Client: A glutamate stands out on this site, a negative charge on a helix right beside a hydrophobic patch. The protein is a GNAT family acetyltransferase from Veillonella montpellierensis, and I have a helical minibinder for it.

Target: MKIRNGTEADIQACLAIYNYEVQHGVATLDLTERTLSEWRVWFREHHQDNHIVLVAVDAVETVLGYATLSAYRVKEAFKSTVELSIYVHPEHRQQGVATALMEAVVGLAQADERTHLVVSVITSGNQASIALHHRFGFTFAGTIPEVGYKKGAMQSIDQYWLRV

Starting binder: MTEEEAEEEKRELKKKMLRRVRRLMRRHGVSDEDSRRLEKRAVALFDVLFEALPPIGNPRRFHRVPRAVARAARREIREIRRERQ

Predicted structure:
């Protein structure tokens, strides 16, 4: 398994991973699958400033998962804060993919002088993600209860931050 | 800075990173086998970080990479020690 910079050739695989979660999970609160044209725009936005898409690939370049550092908010004052997301292909979970992606993306944020804070927002109850964030030194900043509705239930979100 | 000067800077930064990681492993008594595995992971992480940062003509953009890799190595060393206790 190798971590590398994402390229345009990876967009469709990343989108398939994300849309699987849209349809089958609560790690995203999107309710409608995203289109390839939307994801091409999304990808371009992640190759500017201190934003990035990293992919985890196997020996034959199959995308196992991806991680992003995105704009936290659009106002200029937030430019030094990035938001972290990690998604793993459902057939490749529990194989250390998320840990490797987290290590690489946290390392990148720590190495980039333009980045001061990493924020992560995860759906409450995701024990594996919670444990991963604590392992990497994120600080819990609170739960926003019942902020969304998906899969027949109200969903809460947990907020985490890491100073870099 | 020329392309050759940039490649030399990468080599020097990688050497600096490896010295830091090796010092950490010695300080914490990491076994030879675990040290070889950690070193391979440190080199792989270094390469990812160096390539992911934009290659703008400022070589100082990469100066934090060795420290970031050392922090990752320190985290792994703590986990190894916890598992062996």
């Amino acid at each position: 398994m190798k971590i590398r910079n994402g390229t345009e050739a990876d967009i469709q695989a990343c989108l398939a991973i994300y849309n699987y979660e849209v349809q089958h999970g609560v790690a995203t609160l999107d309710l409608t699958e995203r289109t390839l044209s939307e994801w091409r725009v999304w990808f371009r936005e992640h190759h500017q400033d201190n934003h990035i898409v990293l992919v985890a690939v196997d020996a034959v370049e199959t995308v196992l998962g991806y991680a992003t550092l995105s704009a936290y908010r659009v106002k200029e004052a937030f430019k030094s804060t990035v938001e972290l997301s990690i998604y793993v292909h459902p057939e490749h979970r529990q194989q250390g993919v998320a840990t490797a992606l987290m290590e690489a993306v946290v390392g990148l944020a720590q190495a980039d002088e333009r980045t001061h804070l990493v924020v992560s927002v995860i759906t409450s109850g995701n024990q594996a993600s919670i444990a991963l964030h604590h392992r990497f030194g994120f600080t819990f900043a609170g739960t926003i209860p019942e902020v969304g509705y998906k899969k027949g239930a109200m969903q809460s979100i947990d907020q985490y931050w890491l100073r870099v | 800075m020329t392309e050759e000067e940039a490649e030399e800077e990468k080599r020097e930064l990688k050497k600096k990173m490896l010295r830091r990681v090796r010092r950490l492993m010695r300080r914490h008594g990491v076994s030879d086998e675990d040290s070889r595995r950690l070193e391979k992971r440190a080199v792989a992480l270094f390469d990812v970080l160096f390539e992911a940062l934009p290659p703008i003509g400022n070589p100082r953009r990469f100066h934090r990479v060795p420290r970031a890799v050392a922090r990752a190595a320190r985290r792994e060393i703590r986990e190894i020690r916890r598992e062996r206790q």

Consultant: That is the target's Glu103, and the patch lies around its Leu108. The binder faces them with its second and third helices. All structures and binding effects here are computed, and only experiments could confirm them.

Client: The first mutant puts threonine, methionine and valine in place of the binder's Leu45, Ala52 and Ala68. On the target, Leu45 touches Glu103 and Ala104, Ala52 touches Leu108, and Ala68 meets Gly107, Gln110 and Ala111.

Consultant: It ranks far lower, with no reliable binding arrangement. Enlarging two closely packed alanines may crowd the interface, but no single change can be blamed.

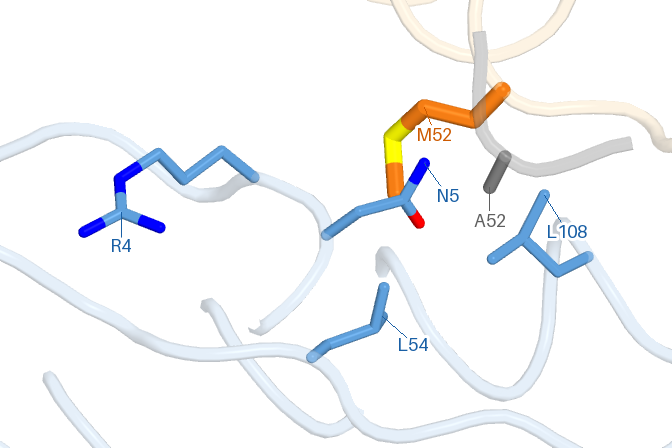
Methionine in place of Ala52 near target Asn5, Leu54 and Leu108, with old side chain gray, new orange and target blue. Throughout, dashed lines are the polar contacts of just the one model drawn; the text counts only contacts that most of the models share.

Client: What about just asparagine in place of Leu45, against target Glu103 and Ala104?

Consultant: Predicted affinity falls. Asn45 keeps no lasting contact, although the binder's Arg75 gains a salt bridge to Glu103. A short polar side chain probably cannot replace leucine's hydrophobic packing.

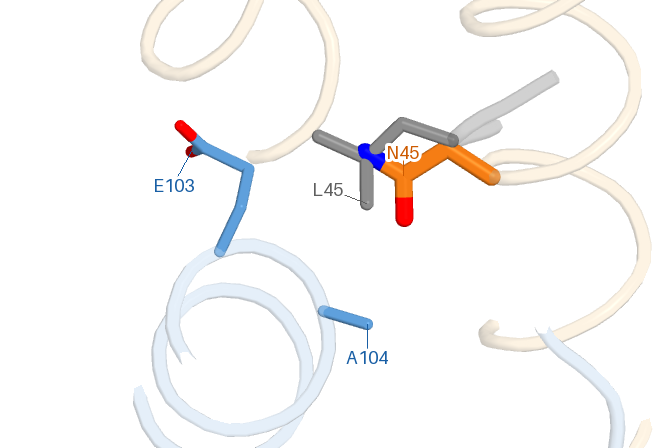
Asparagine in place of Leu45, with target Glu103 and Ala104.

Client: And leucine alone in place of Ala68, which faces target Gly107, Gln110 and Ala111?

Consultant: That ranks far worse, and the complex cannot be modelled with confidence. Glycine and alanine let helices approach closely, so there is probably little room beyond a methyl group.

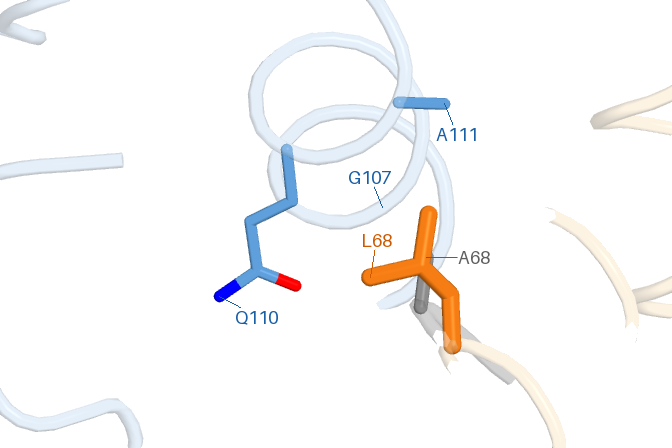
Leucine in place of Ala68, with target Gly107, Gln110 and Ala111.

Client: Suppose tyrosine goes in place of both Val48 and Arg71, and phenylalanine in place of Ala52. Val48 rests on target Ile3, Arg71 grazes Gln110, and Ala52 sits on Leu108.

Consultant: Predicted affinity falls steeply, and no dependable pose emerges. Three aromatic rings may be too much bulk, though their effects cannot be separated.

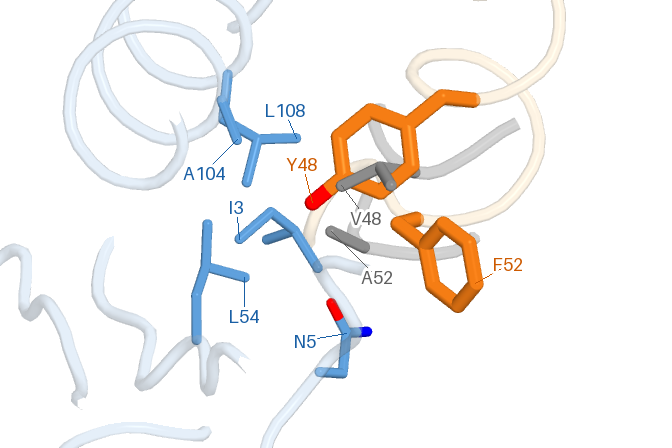
Tyrosine in place of Val48 and phenylalanine in place of Ala52, with target Ile3, Leu54 and Leu108.

Client: How about tyrosine in place of Leu49, arginine in place of Ala68 and asparagine in place of Glu76? Leu49 covers target Gly107 and Leu108, Ala68 lies against that same helix, and Glu76 is near Glu103.

Consultant: This mutant ranks far lower, its placement uncertain. Arginine fits the suspicion that position 68 lacks room, but the other changes could contribute. The starting design remains the current lead.

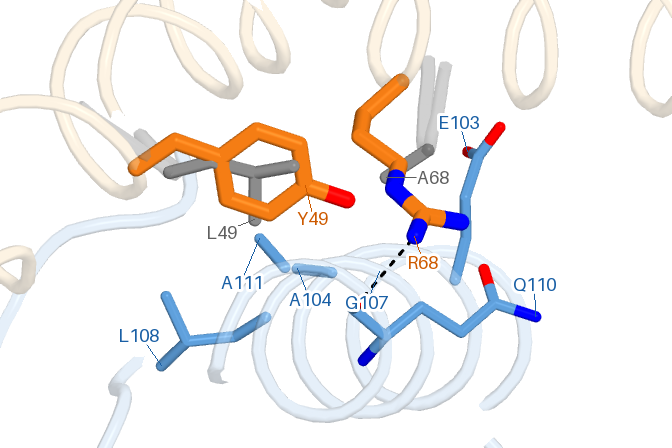
Tyrosine in place of Leu49 and arginine in place of Ala68, with target Gly107, Leu108 and Ala111.

Client: The binder's Arg75 leans on target Phe136. What does phenylalanine do in its place?

Consultant: It ranks worse. Phe75 touches Phe136 and Gly137, and the binder's Arg71 settles against Gln110. The added packing apparently does not compensate for losing a positive charge near Glu103.

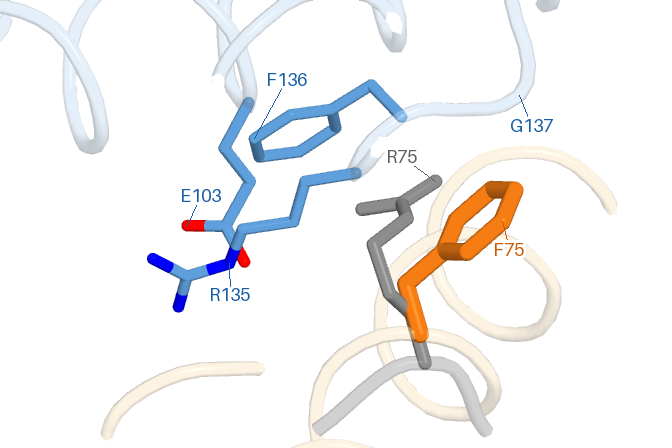
Phenylalanine in place of Arg75, with target Glu103, Phe136 and Gly137.

Client: And glutamate in place of that same Arg75 on Phe136?

Consultant: Predicted affinity falls. Glu75 loses Phe136 and only brushes the target's Arg135. It is probably too short for the packing, and Glu103 may repel it.

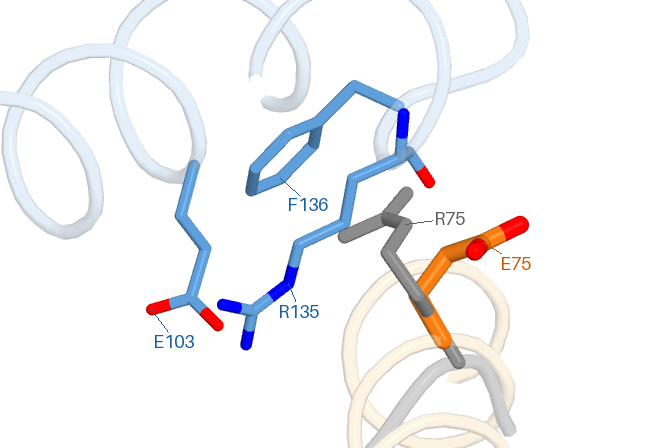
Glutamate in place of Arg75, with target Glu103, Arg135 and Phe136.

Client: Take isoleucine in place of Leu49, asparagine in place of Glu51 and methionine in place of Ile56. Leu49 lies on target Gly107 and Leu108, Glu51 skims target Asn5, and Ile56 has no consistent partner.

Consultant: That ranks higher, and all three changes enter the current lead. Ile49 keeps leucine's contacts, Asn51 forms a backbone hydrogen bond with Asn5, and Met56 has no steady partner either. The binder's Val48 also reaches target Leu54. The new bond and packing may help, but the credit cannot be divided.

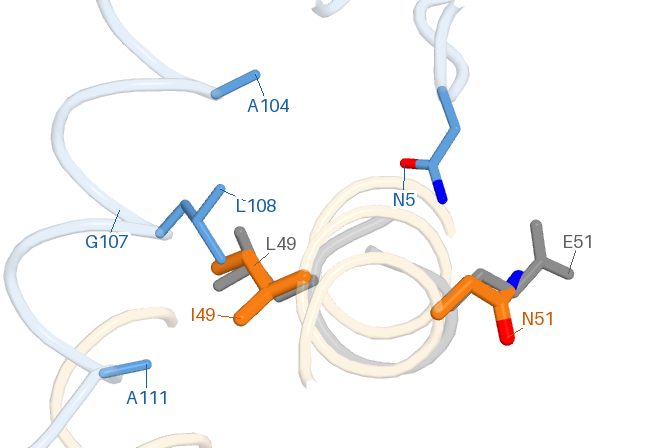
Isoleucine in place of Leu49 and asparagine in place of Glu51, with target Asn5, Gly107 and Leu108.

Client: In the binder's loop, Arg61 sits near another positive charge, target Arg114. What about serine in its place?

Consultant: The ranking is about level, so Arg61 stays. Ser61 hydrogen-bonds to the backbone of target Glu113, and the binder's Asn58 and Arg60 also touch that residue. The contacts don't explain why this brings no gain.

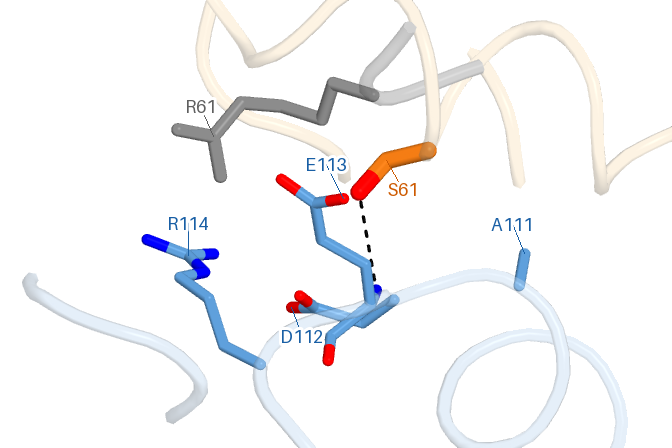
Serine in place of Arg61, with target Glu113 and Arg114.

Client: Consider phenylalanine in place of Ile49, aspartate in place of Glu76 and lysine in place of Glu79. Ile49 covers target Gly107 and Leu108, Glu76 neighbors Glu103, and Glu79 makes a salt bridge with Arg135.

Consultant: Predicted affinity falls sharply, with no trustworthy pose. The ring may crowd the target helix, and lysine would face a like charge in Arg135, but neither is tested alone.

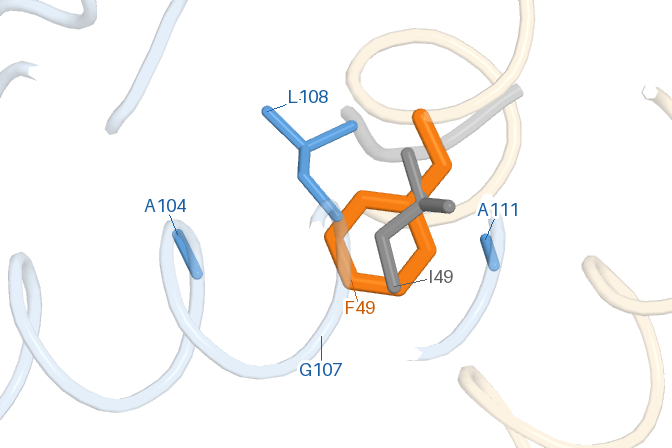
Phenylalanine in place of Ile49, with target Ala104, Gly107, Leu108 and Ala111.

Client: What if glutamine goes in place of Glu76, the acid beside target Glu103?

Consultant: It ranks better and becomes the current lead. Gln76 hydrogen-bonds to Glu103. The amide has glutamate's reach without its charge, probably turning a repulsion into an attraction.

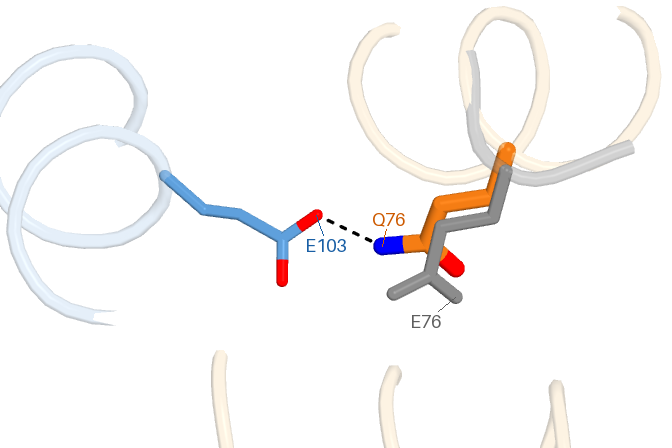
Glutamine in place of Glu76, with target Glu103.

Client: In this lead, Arg75 has a salt bridge to target Glu103 as well as touching Phe136. How does histidine fare in its place?

Consultant: It ranks lower. His75 keeps Phe136 and hydrogen-bonds to the backbone of Arg135, but the salt bridge is gone. All three replacements suggest this position needs arginine's length and positive charge.

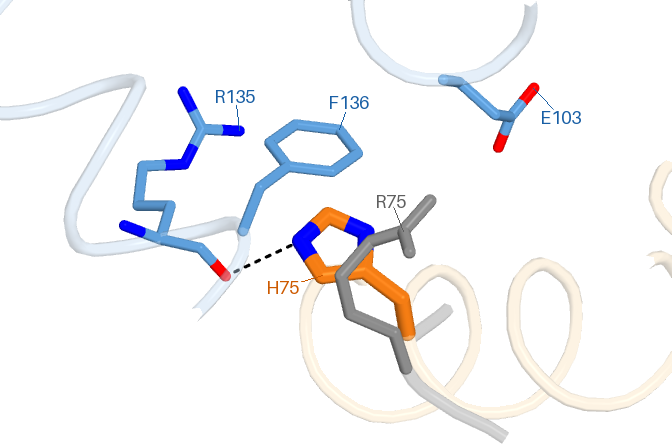
Histidine in place of Arg75, with target Glu103, Arg135 and Phe136.

Client: Try glutamine in place of both Leu53 and Glu79, with alanine in place of Arg64. Leu53 contacts target Leu108, Ala111 and Asp112, Arg64 lies along Ala111 and Glu113, and Glu79 pairs with Arg135.

Consultant: That ranks far worse. Gln53 holds no stable contact, Ala64 keeps only Ala111, and Gln79 merely grazes Arg135. The binder's Arg75 also loses its bridge to Glu103. Lost hydrophobic packing and lost charge pairs probably add up, in unknown shares.

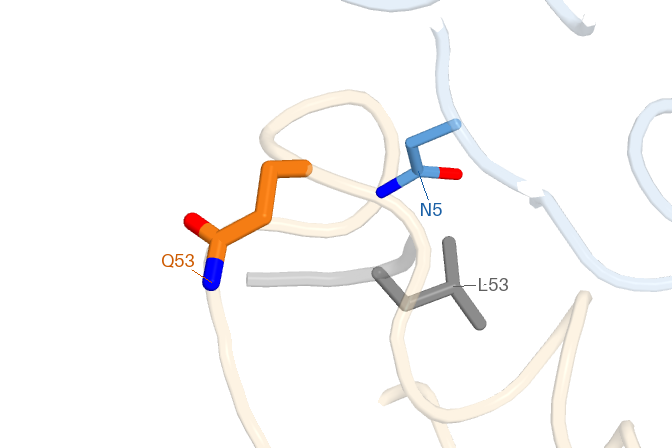
Glutamine in place of Leu53 near target Asn5, with the old binder overlaid on the new pose.

Client: And only tyrosine in place of Arg64, along target Ala111 and Glu113?

Consultant: Predicted affinity falls. Tyr64 touches the same two residues, and the binder's Ala68 picks up Gly107, so lost contacts are not the explanation. A positive charge may simply suit the area around acidic Glu113 better.

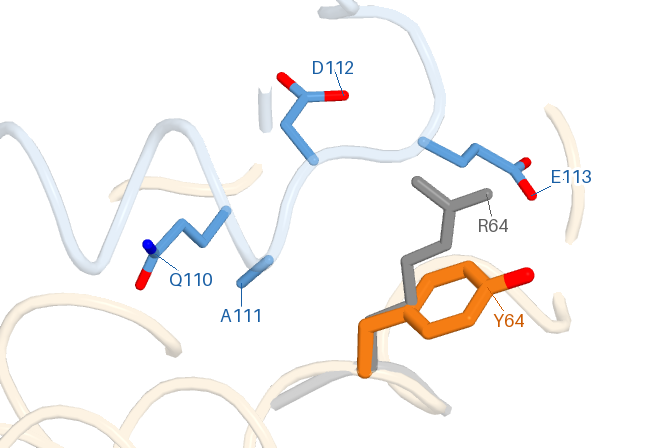
Tyrosine in place of Arg64, with target Ala111 and Glu113.

Client: Pro55, in the binder's second helix, has no regular target contact. What does leucine do in its place?

Consultant: Predicted affinity rises, and this becomes the current lead. Leu55 rests on target Asn5, and the binder's Met56 now reaches target Asn50, His51 and Ile52. The binder's Asn51 loses its bond to Asn5, while Arg61 no longer sits close to Arg114. Removing proline may let the helix end settle against the target.

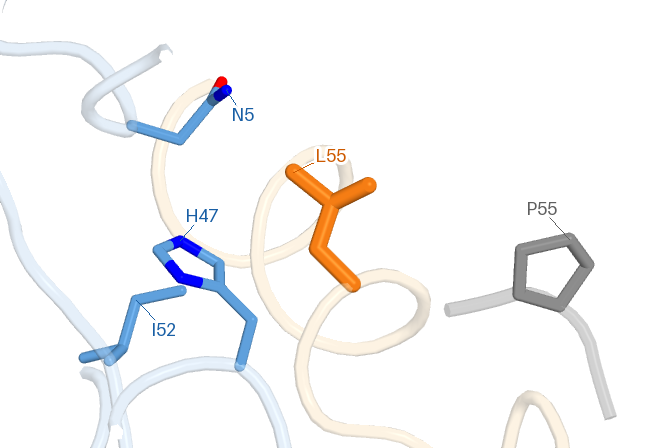
Leucine in place of Pro55 near target Asn5, His47 and Ile52, with the old binder overlaid on the new pose.

Client: What about lysine in place of Arg81, which has no lasting target contact?

Consultant: The ranking is essentially unchanged, so Arg81 stays. Lys81 makes no steady contact either, and keeping the same charge away from the interface probably alters little.

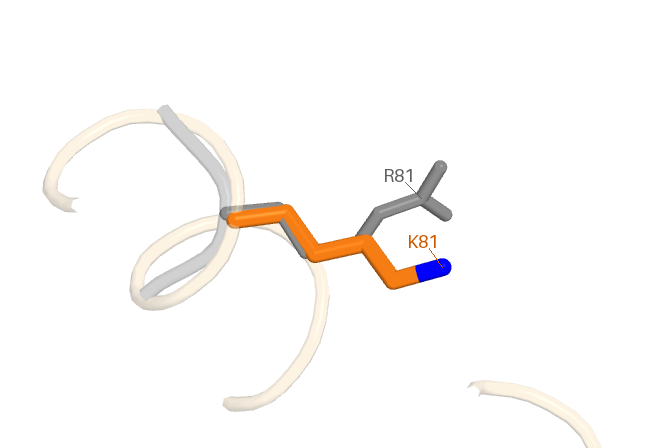
Lysine in place of Arg81, with no target residue near enough to draw.

Client: Which design comes out best overall?

Consultant: The one carrying Ile49, Asn51, Leu55, Met56 and Gln76. It ranks far higher than the start, with a confidently predicted interface.

Final binder: MTEEEAEEEKRELKKKMLRRVRRLMRRHGVSDEDSRRLEKRAVALFDVIFNALPLMGNPRRFHRVPRAVARAARRQIREIRRERQ

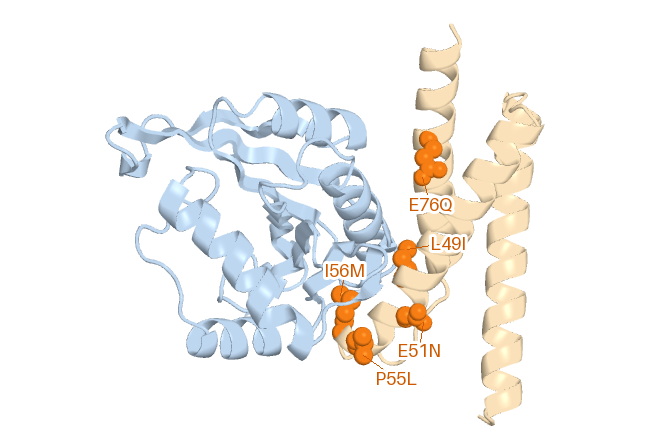
The whole final complex, target pale blue and binder pale orange, with side chains that differ from the start as orange spheres.

Client: So what does this target want from a binder?

Consultant: The predictions favor aliphatic side chains at binder positions 45, 48, 49 and 53, covering the target's Ile3 and its helix from Ala104 to Asp112. Alanine suits position 68 and probably 52, although 52 changes only alongside other positions. Leucine is favored over proline at 55, with Met56 packing beside it.

Around that core, the favored design meets target Glu103 with salt bridges from Arg41 and Arg75 and a hydrogen bond from Gln76. Its Arg75 also covers target Phe136, and its Glu79 pairs with Arg135. Target Glu113 is met by the binder's Arg61, His63 and Arg64.

The predictions argue against bulk at 68, a short polar residue at 45, an acid beside Glu103, and giving up arginine at 64 or 75. Aromatic rings at 48, 49 or 52 also look risky, though that evidence comes only from combined changes.